# Side-chain swaps in an antibody Fv against CyaY

The target was the iron-sulfur cluster assembly protein CyaY from Pseudomonadota.

Target sequence: MDDDEFRRLSTAVLDAVEHQVETWFQDFDVDVEGARNGSMLTLTFVDGPVLINTQPPLHELWVAARGAGYHYRRSDGDRWRDTRTDEELSETLSRLCSELASTPLSVEIP

Starting Fv: VH: QVQLQQSGPELVRPGVSVKISCKGSGYNFKLSETHWVKQSHAESLEWIGVIMIIFKQENYNQKFKDKATMTVDISSSTAYLELARLTSEDSAIYYCARQEILQADGLYWGQGTLVTVSS VL: DIVMTQTPKFLLVSAGDKVTITCKASQSIYNDITWYQQKPGQSPKLLIYYASIRATGVPDRFTGSGYGTDFTFTISTVQAEDLAVYFCQQTLFDPRTFGGGTKVEIK

All structures and binding effects described here were predicted by computation, not measured in a laboratory.

## H:L102→G

In the starting design, the first template, CDR-H3 residue H:L102 lay against target L51, I52, N53, W62, V63 and A64, with backbone hydrogen bonds to N53 and Q55. (H: and L: mark the heavy and light chains, each numbered sequentially; unprefixed residues are the target's.) Modelling H:L102→G left affinity about as it was, and the template stayed.

Glycine kept the hydrogen bonds but lost the packing, while H:I54 lost L51. The backbone may have mattered more here than the side chain.

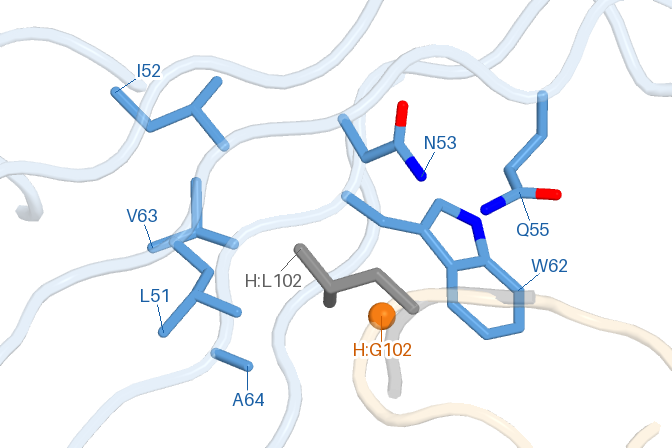
H:L102→G beside target L51, N53, Q55 and W62, with the old side chain gray, the new residue orange and the target's residues blue. In every panel, a dashed line is a polar contact in that particular model; the text goes by what most predictions agree on, which may be fewer bonds.

## H:M52→H + H:L102→T + L:Y50→P

H:M52 in CDR-H2 touched G67, and H:L102 lay across the target's strands. L:Y50 in CDR-L2 contacted L58, E60, W62 and H71, hydrogen-bonding to E60 and H71. With these swaps, predicted affinity fell.

Histidine still touched G67, and threonine kept the backbone bonds while packing against M40 and N53. Proline retained only L58. Losing the tyrosine's ring and hydroxyl was a plausible cause, though not an isolated one.

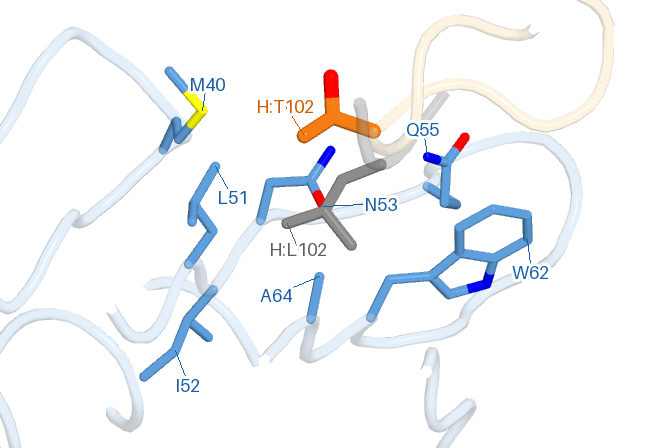
H:L102→T near target M40, N53, Q55 and W62.

## H:F55→Q + L:Y50→Q

H:F55 in CDR-H2 covered P49, L51 and the stretch from A64 to G67, while L:Y50 held the patch around W62 and H71. All told, this variant was predicted to bind far more weakly.

It could not be placed reliably on the target, so its contacts were unknown. Flexible, polar glutamines probably replaced the broad aromatic faces poorly, at one site or both.

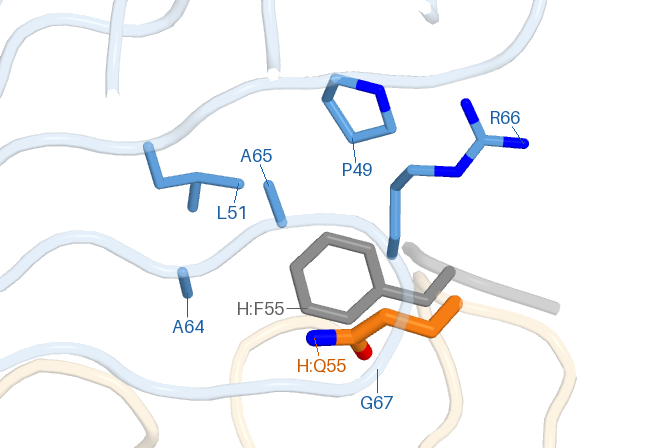
H:F55→Q with target P49, L51 and A64 through G67.

## L:Y30→F

L:Y30 in CDR-L1 rested against R84 in a target loop. In the L:Y30→F variant, predicted recognition was essentially intact, and the template was unchanged.

Phenylalanine also rested against R84. Either ring can lie along an arginine side chain, which suggested that the hydroxyl added little.

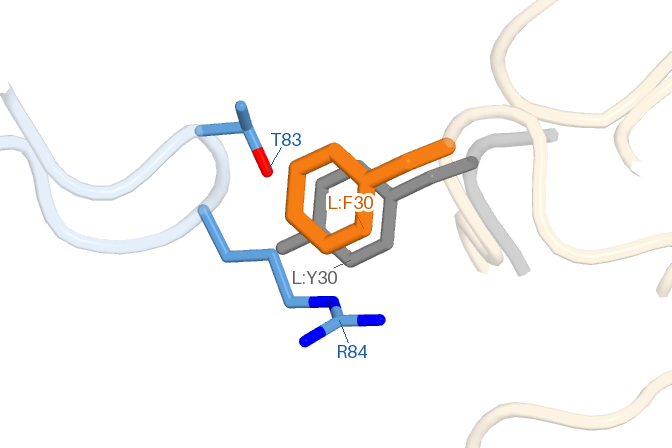
L:Y30→F beside target T83 and R84.

## H:L102→E + L:Y50→F

H:L102 supplied nonpolar packing on the strands, and L:Y50 supplied hydrogen bonds to E60 and H71. The computed verdict on this pair was reduced binding.

Glutamate kept the backbone bonds and touched W62 and A64. Phenylalanine kept L58 and W62 but lost E60 and H71. Elsewhere, H:I54 lost L51 and L:L92 lost R84. A charge on a largely nonpolar surface, the missing hydroxyl, or both could have been responsible.

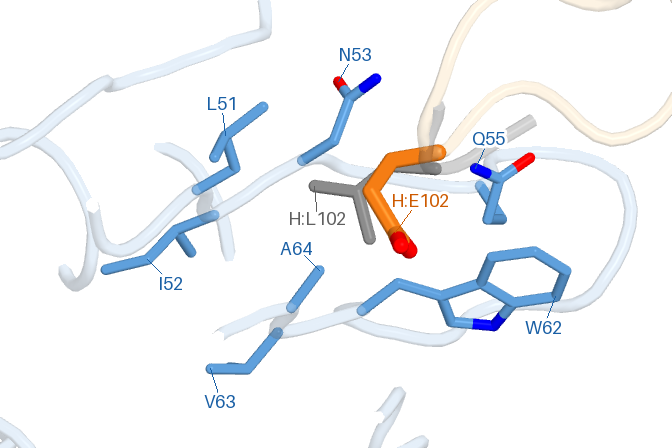
H:L102→E near target N53, Q55, W62 and A64.

## H:F55→R

This swap replaced only the ring that spanned P49, L51 and A64 through G67. H:F55→R sharply weakened predicted affinity.

No dependable binding arrangement emerged. The patch offered mostly nonpolar side chains and backbone, likely a poor home for a charged group, and R66 could have added repulsion. This swap alone might therefore unsettle the whole complex.

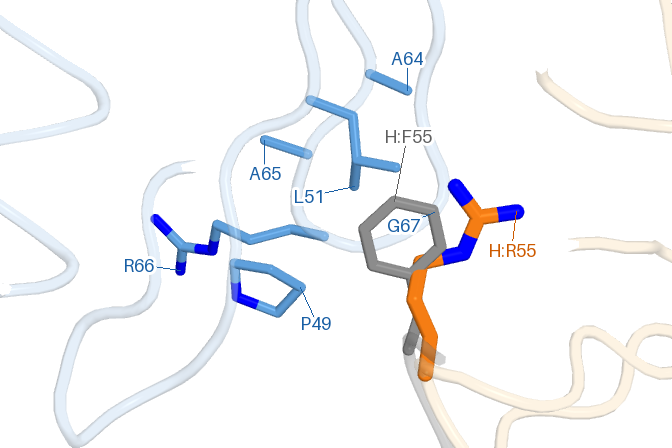
H:F55→R laid onto the earlier design's pose, with target P49, L51 and A64 through G67.

## L:L92→V

L:L92 in CDR-L3 sat against R84. With L:L92→V, modelled affinity stayed about where it was, so leucine remained.

The shorter valine only grazed R84. This contact appeared to contribute little, perhaps because L:Y30 and a salt bridge from L:D32 already engaged the arginine.

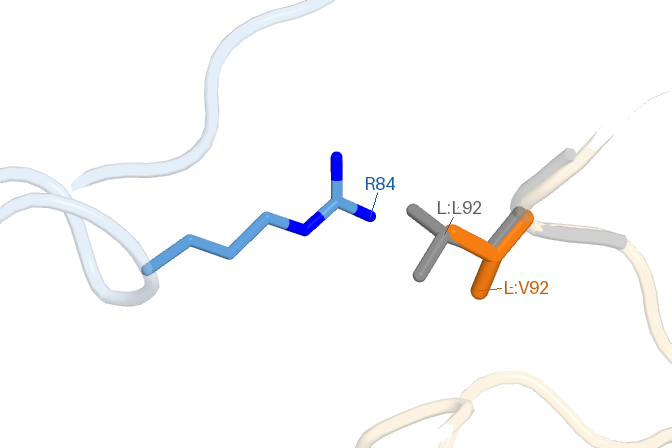
L:L92→V beside target R84.

## H:A104→P

H:A104 in CDR-H3 touched W62 and made a backbone hydrogen bond to Q55. Overall, the H:A104→P variant was predicted to bind more strongly, and it became the template.

Proline, which has no backbone NH, lost the hydrogen bond but stayed against W62, and L:I53 gained contact with P57. The ring may have stiffened the loop in a favorable shape, outweighing the lost bond.

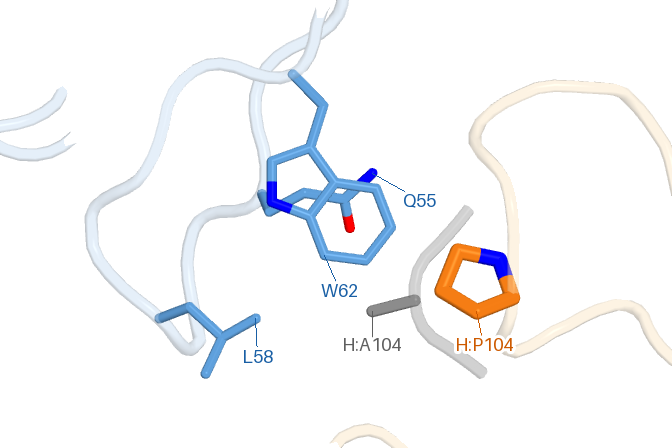
H:A104→P near target Q55, L58 and W62.

## L:Y50→W

L:Y50 bridged L58, E60, W62 and H71 through its ring and hydroxyl. In the L:Y50→W variant, computed recognition was much poorer.

Tryptophan touched only H71 and made neither hydrogen bond, while H:L102 lost I52. Being aromatic was apparently not enough: the larger ring probably could not sit as tyrosine had.

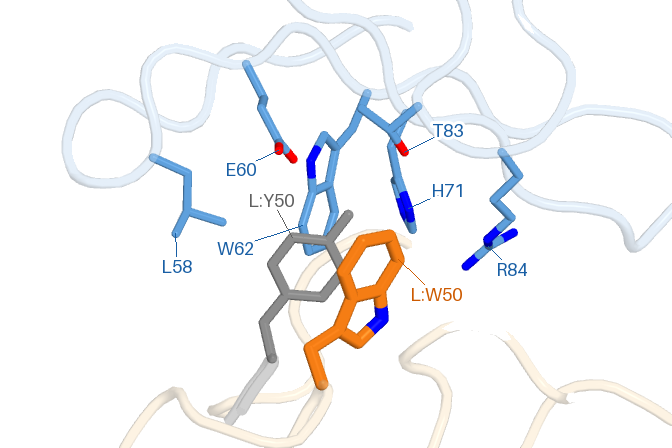
L:Y50→W with target L58, E60, W62 and H71.

## L:I53→F

L:I53 in CDR-L2 leaned on the helical residues P57 and L58. The predicted verdict on L:I53→F was essentially unchanged binding, and the template kept isoleucine.

Phenylalanine held L58 but not P57, while H:P104 gained Q55. This spot seemed to accept a larger hydrophobic group without rewarding it.

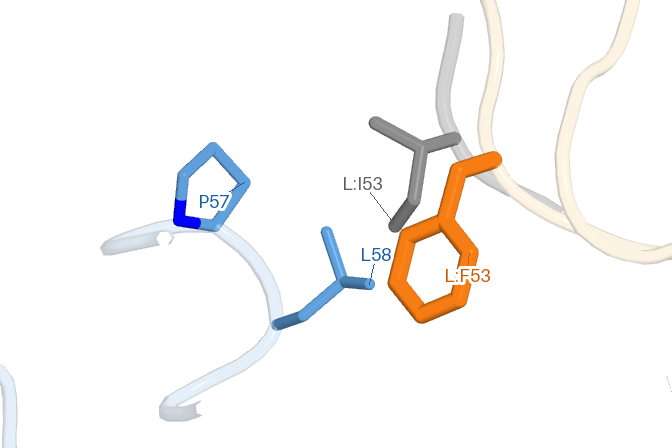
L:I53→F beside target P57 and L58.

## H:L31→F + L:N31→K

H:L31 in CDR-H1 only brushed L51, and L:N31 in CDR-L1 had no lasting target contact. The pair improved predicted affinity, and both swaps entered the template.

Phenylalanine settled against L51, and H:P104 gained Q55, while lysine found no steady partner. Fuller coverage of L51 was the visible explanation, but longer-range attraction between lysine and this acidic target could also have helped.

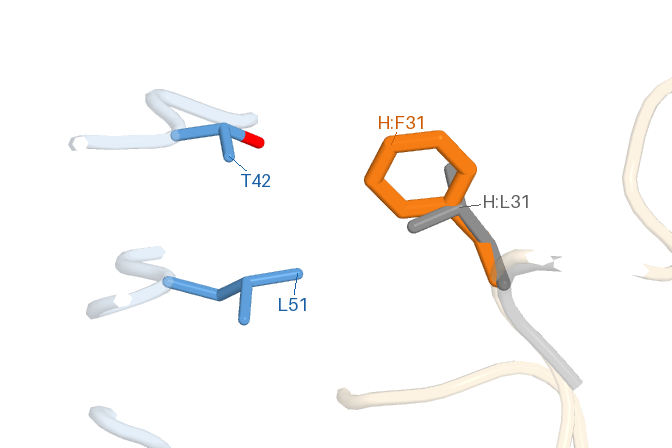
H:L31→F near target T42 and L51.

## H:L102→G + H:D105→E + L:Y30→F

H:L102 now touched M40 as well as its original partners, H:D105 in CDR-H3 had no persistent target contact, and L:Y30 lay against R84. With these swaps, expected affinity fell steeply.

The modelled complex was too uncertain to read. The glycine and phenylalanine had each been tolerated alone, but on an earlier template. H:D105→E may have disturbed the loop, or the swaps may have been costly only together or in this background.

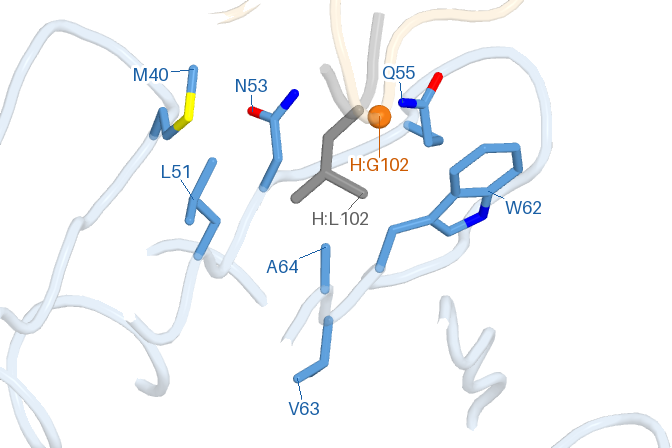
H:L102→G with target M40, L51, N53, Q55 and W62.

## H:Q57→K + H:Q103→V + L:I53→F

H:Q57 in CDR-H2 skimmed R66 and G67, H:Q103 in CDR-H3 skimmed M40, N53 and Q55, and L:I53 contacted P57 and L58. Taken together, the swaps were predicted to strengthen binding, and all were carried into the template.

Lysine hydrogen-bonded to the backbone of R66, valine remained marginal near M40 and N53, and phenylalanine contacted both P57 and L58. Since L:I53→F had been neutral alone, the new hydrogen bond was an appealing explanation, but an unproven one.

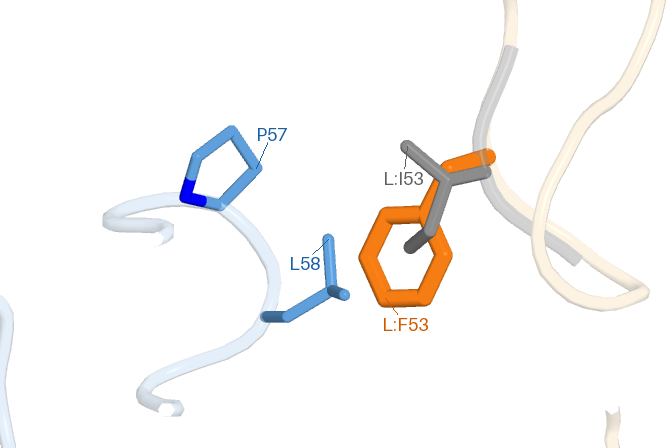
L:I53→F against target P57 and L58.

## L:Y30→K + L:L92→I

L:Y30 and L:L92 both flanked R84. In this variant, predicted recognition was poorer.

Both new residues still touched R84, so the contacts did not explain the drop. Putting a positive charge beside arginine, in place of a ring, seemed likelier to be costly than the conservative isoleucine, especially as valine had been tolerated at that position.

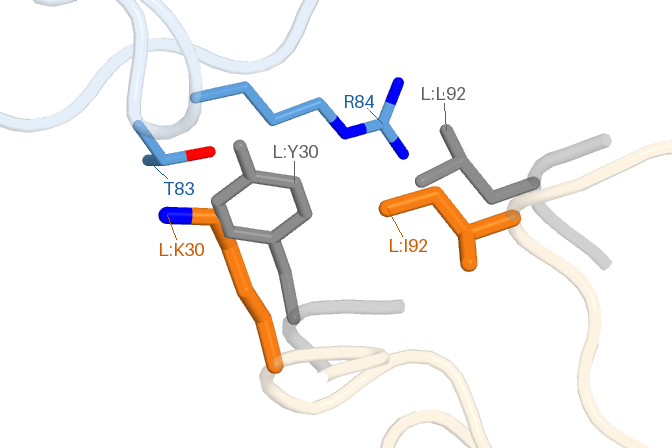
L:Y30→K + L:L92→I around target T83 and R84.

## H:I101→F + H:L102→R

H:I101 in CDR-H3 made glancing contact with M40, L51 and A64, while H:L102 lay across the strands and bonded to N53 and Q55. The modelled verdict on this pair was greatly reduced binding.

Phenylalanine packed against L51 and A64, but arginine touched only M40 and lost the backbone bonds. L:K31 gained a salt bridge to E60, and L:F53 lost P57. The added bulk and charge may have displaced the loop backbone, whose bonds even glycine had kept in the starting design.

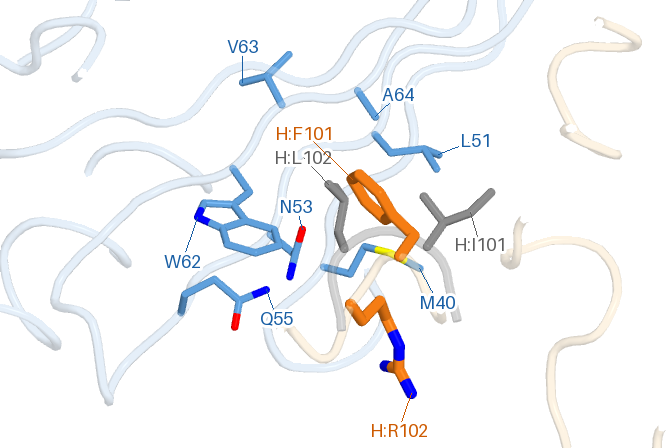
H:I101→F + H:L102→R near target M40, L51, N53, Q55 and A64.

## H:I54→T + L:Y30→G

H:I54 in CDR-H2 contacted P49, and L:Y30 contacted R84. This combination severely weakened predicted affinity.

Threonine made only faint contact with P49 and L51, and glycine had no steady partner, although H:F31 gained T42. Packing thinned at two separate sites, and either loss could have dominated.

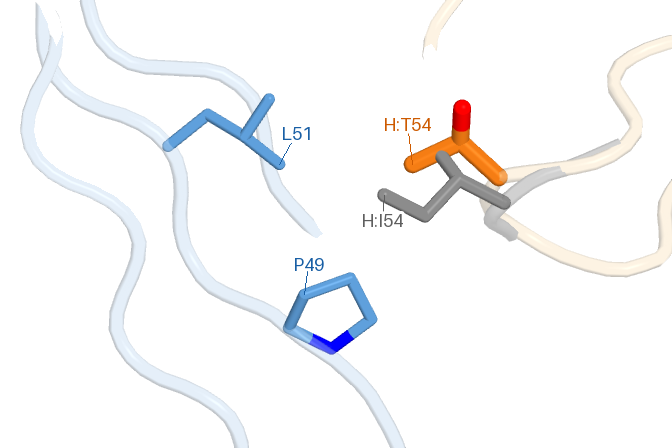
H:I54→T beside target P49 and L51.

## H:P104→V + L:Y50→N

H:P104 sat against Q55 and W62, and L:Y50 contacted L58, E60, W62 and H71. With this pair, computed affinity fell.

Valine kept only W62, and asparagine only L58 and W62. L:K31 picked up a salt bridge to E60 and a hydrogen bond to H71. These apparently did not make up for losing the tyrosine, the proline's rigidity, or both.

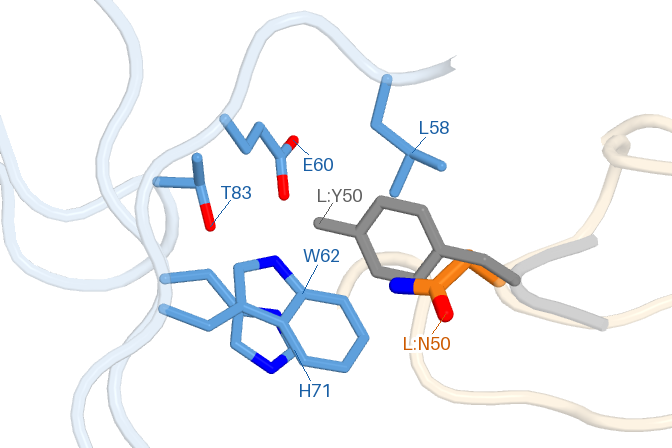
L:Y50→N with target L58, E60, W62 and H71.

## H:N28→D + L:F53→Y

H:N28 in CDR-H1 had no regular target contact, while L:F53 covered P57 and L58. All told, this variant was predicted to bind much like the template, which was retained.

Aspartate likewise found no partner, and tyrosine kept both contacts. Neither the charge nor the hydroxyl appeared to engage the target.

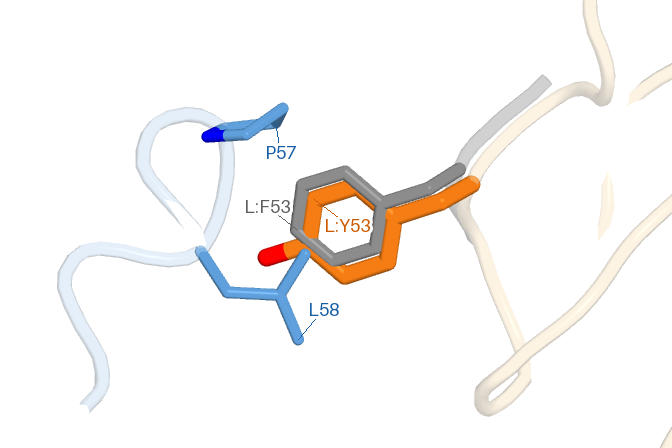
L:F53→Y beside target P57 and L58.

## The final design

The best design carried H:L31→F + H:Q57→K + H:Q103→V + H:A104→P + L:N31→K + L:I53→F. It was predicted to bind far better than the start, with a confidently modelled interface.

Final Fv: VH: QVQLQQSGPELVRPGVSVKISCKGSGYNFKFSETHWVKQSHAESLEWIGVIMIIFKKENYNQKFKDKATMTVDISSSTAYLELARLTSEDSAIYYCARQEILVPDGLYWGQGTLVTVSS VL: DIVMTQTPKFLLVSAGDKVTITCKASQSIYKDITWYQQKPGQSPKLLIYYASFRATGVPDRFTGSGYGTDFTFTISTVQAEDLAVYFCQQTLFDPRTFGGGTKVEIK

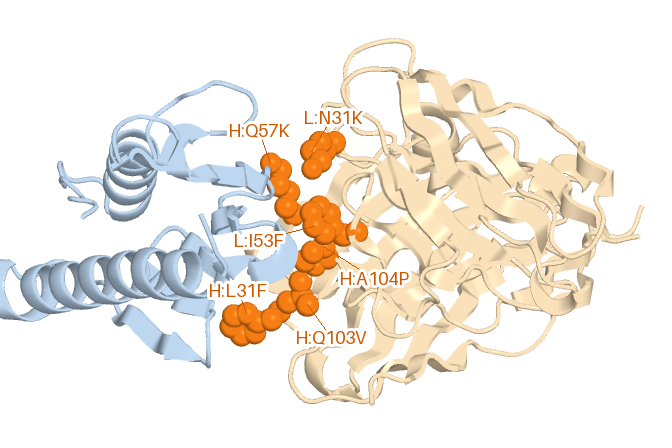
The whole final complex, with the target pale blue, the binder pale orange and side chains that differ from the start as orange spheres.

## What CyaY wants from a binder

The predictions favored phenylalanine at H:55, covering P49, L51 and A64 through G67, and tyrosine at L:50, touching L58 and W62 and hydrogen-bonding to E60 and H71. Every variant that replaced either fared worse, though only H:F55→R and L:Y50→W were tested alone.

In CDR-H3, they favored backbone bonds from H:102 to N53 and Q55, and proline at H:104 against W62, the only swap shown to help by itself. Leucine remained the safest choice at H:102, as glycine was neutral alone but part of a large loss later.

Around these, the models supported an aromatic ring at L:30 and aspartate at L:32 beside R84, and hydrophobic cover for P49 from H:54. Phenylalanine at H:31 against L51 and lysine at H:57 reaching the R66 backbone belonged to improved combinations. L:53 accepted isoleucine, phenylalanine or tyrosine, and L:92 leucine or valine.

The predictions argued most clearly against arginine at H:55 and tryptophan at L:50. On evidence from combined swaps, they also discouraged charge at H:102, lysine or glycine at L:30, threonine at H:54, and assuming that individually tolerated swaps will stay harmless in a new context.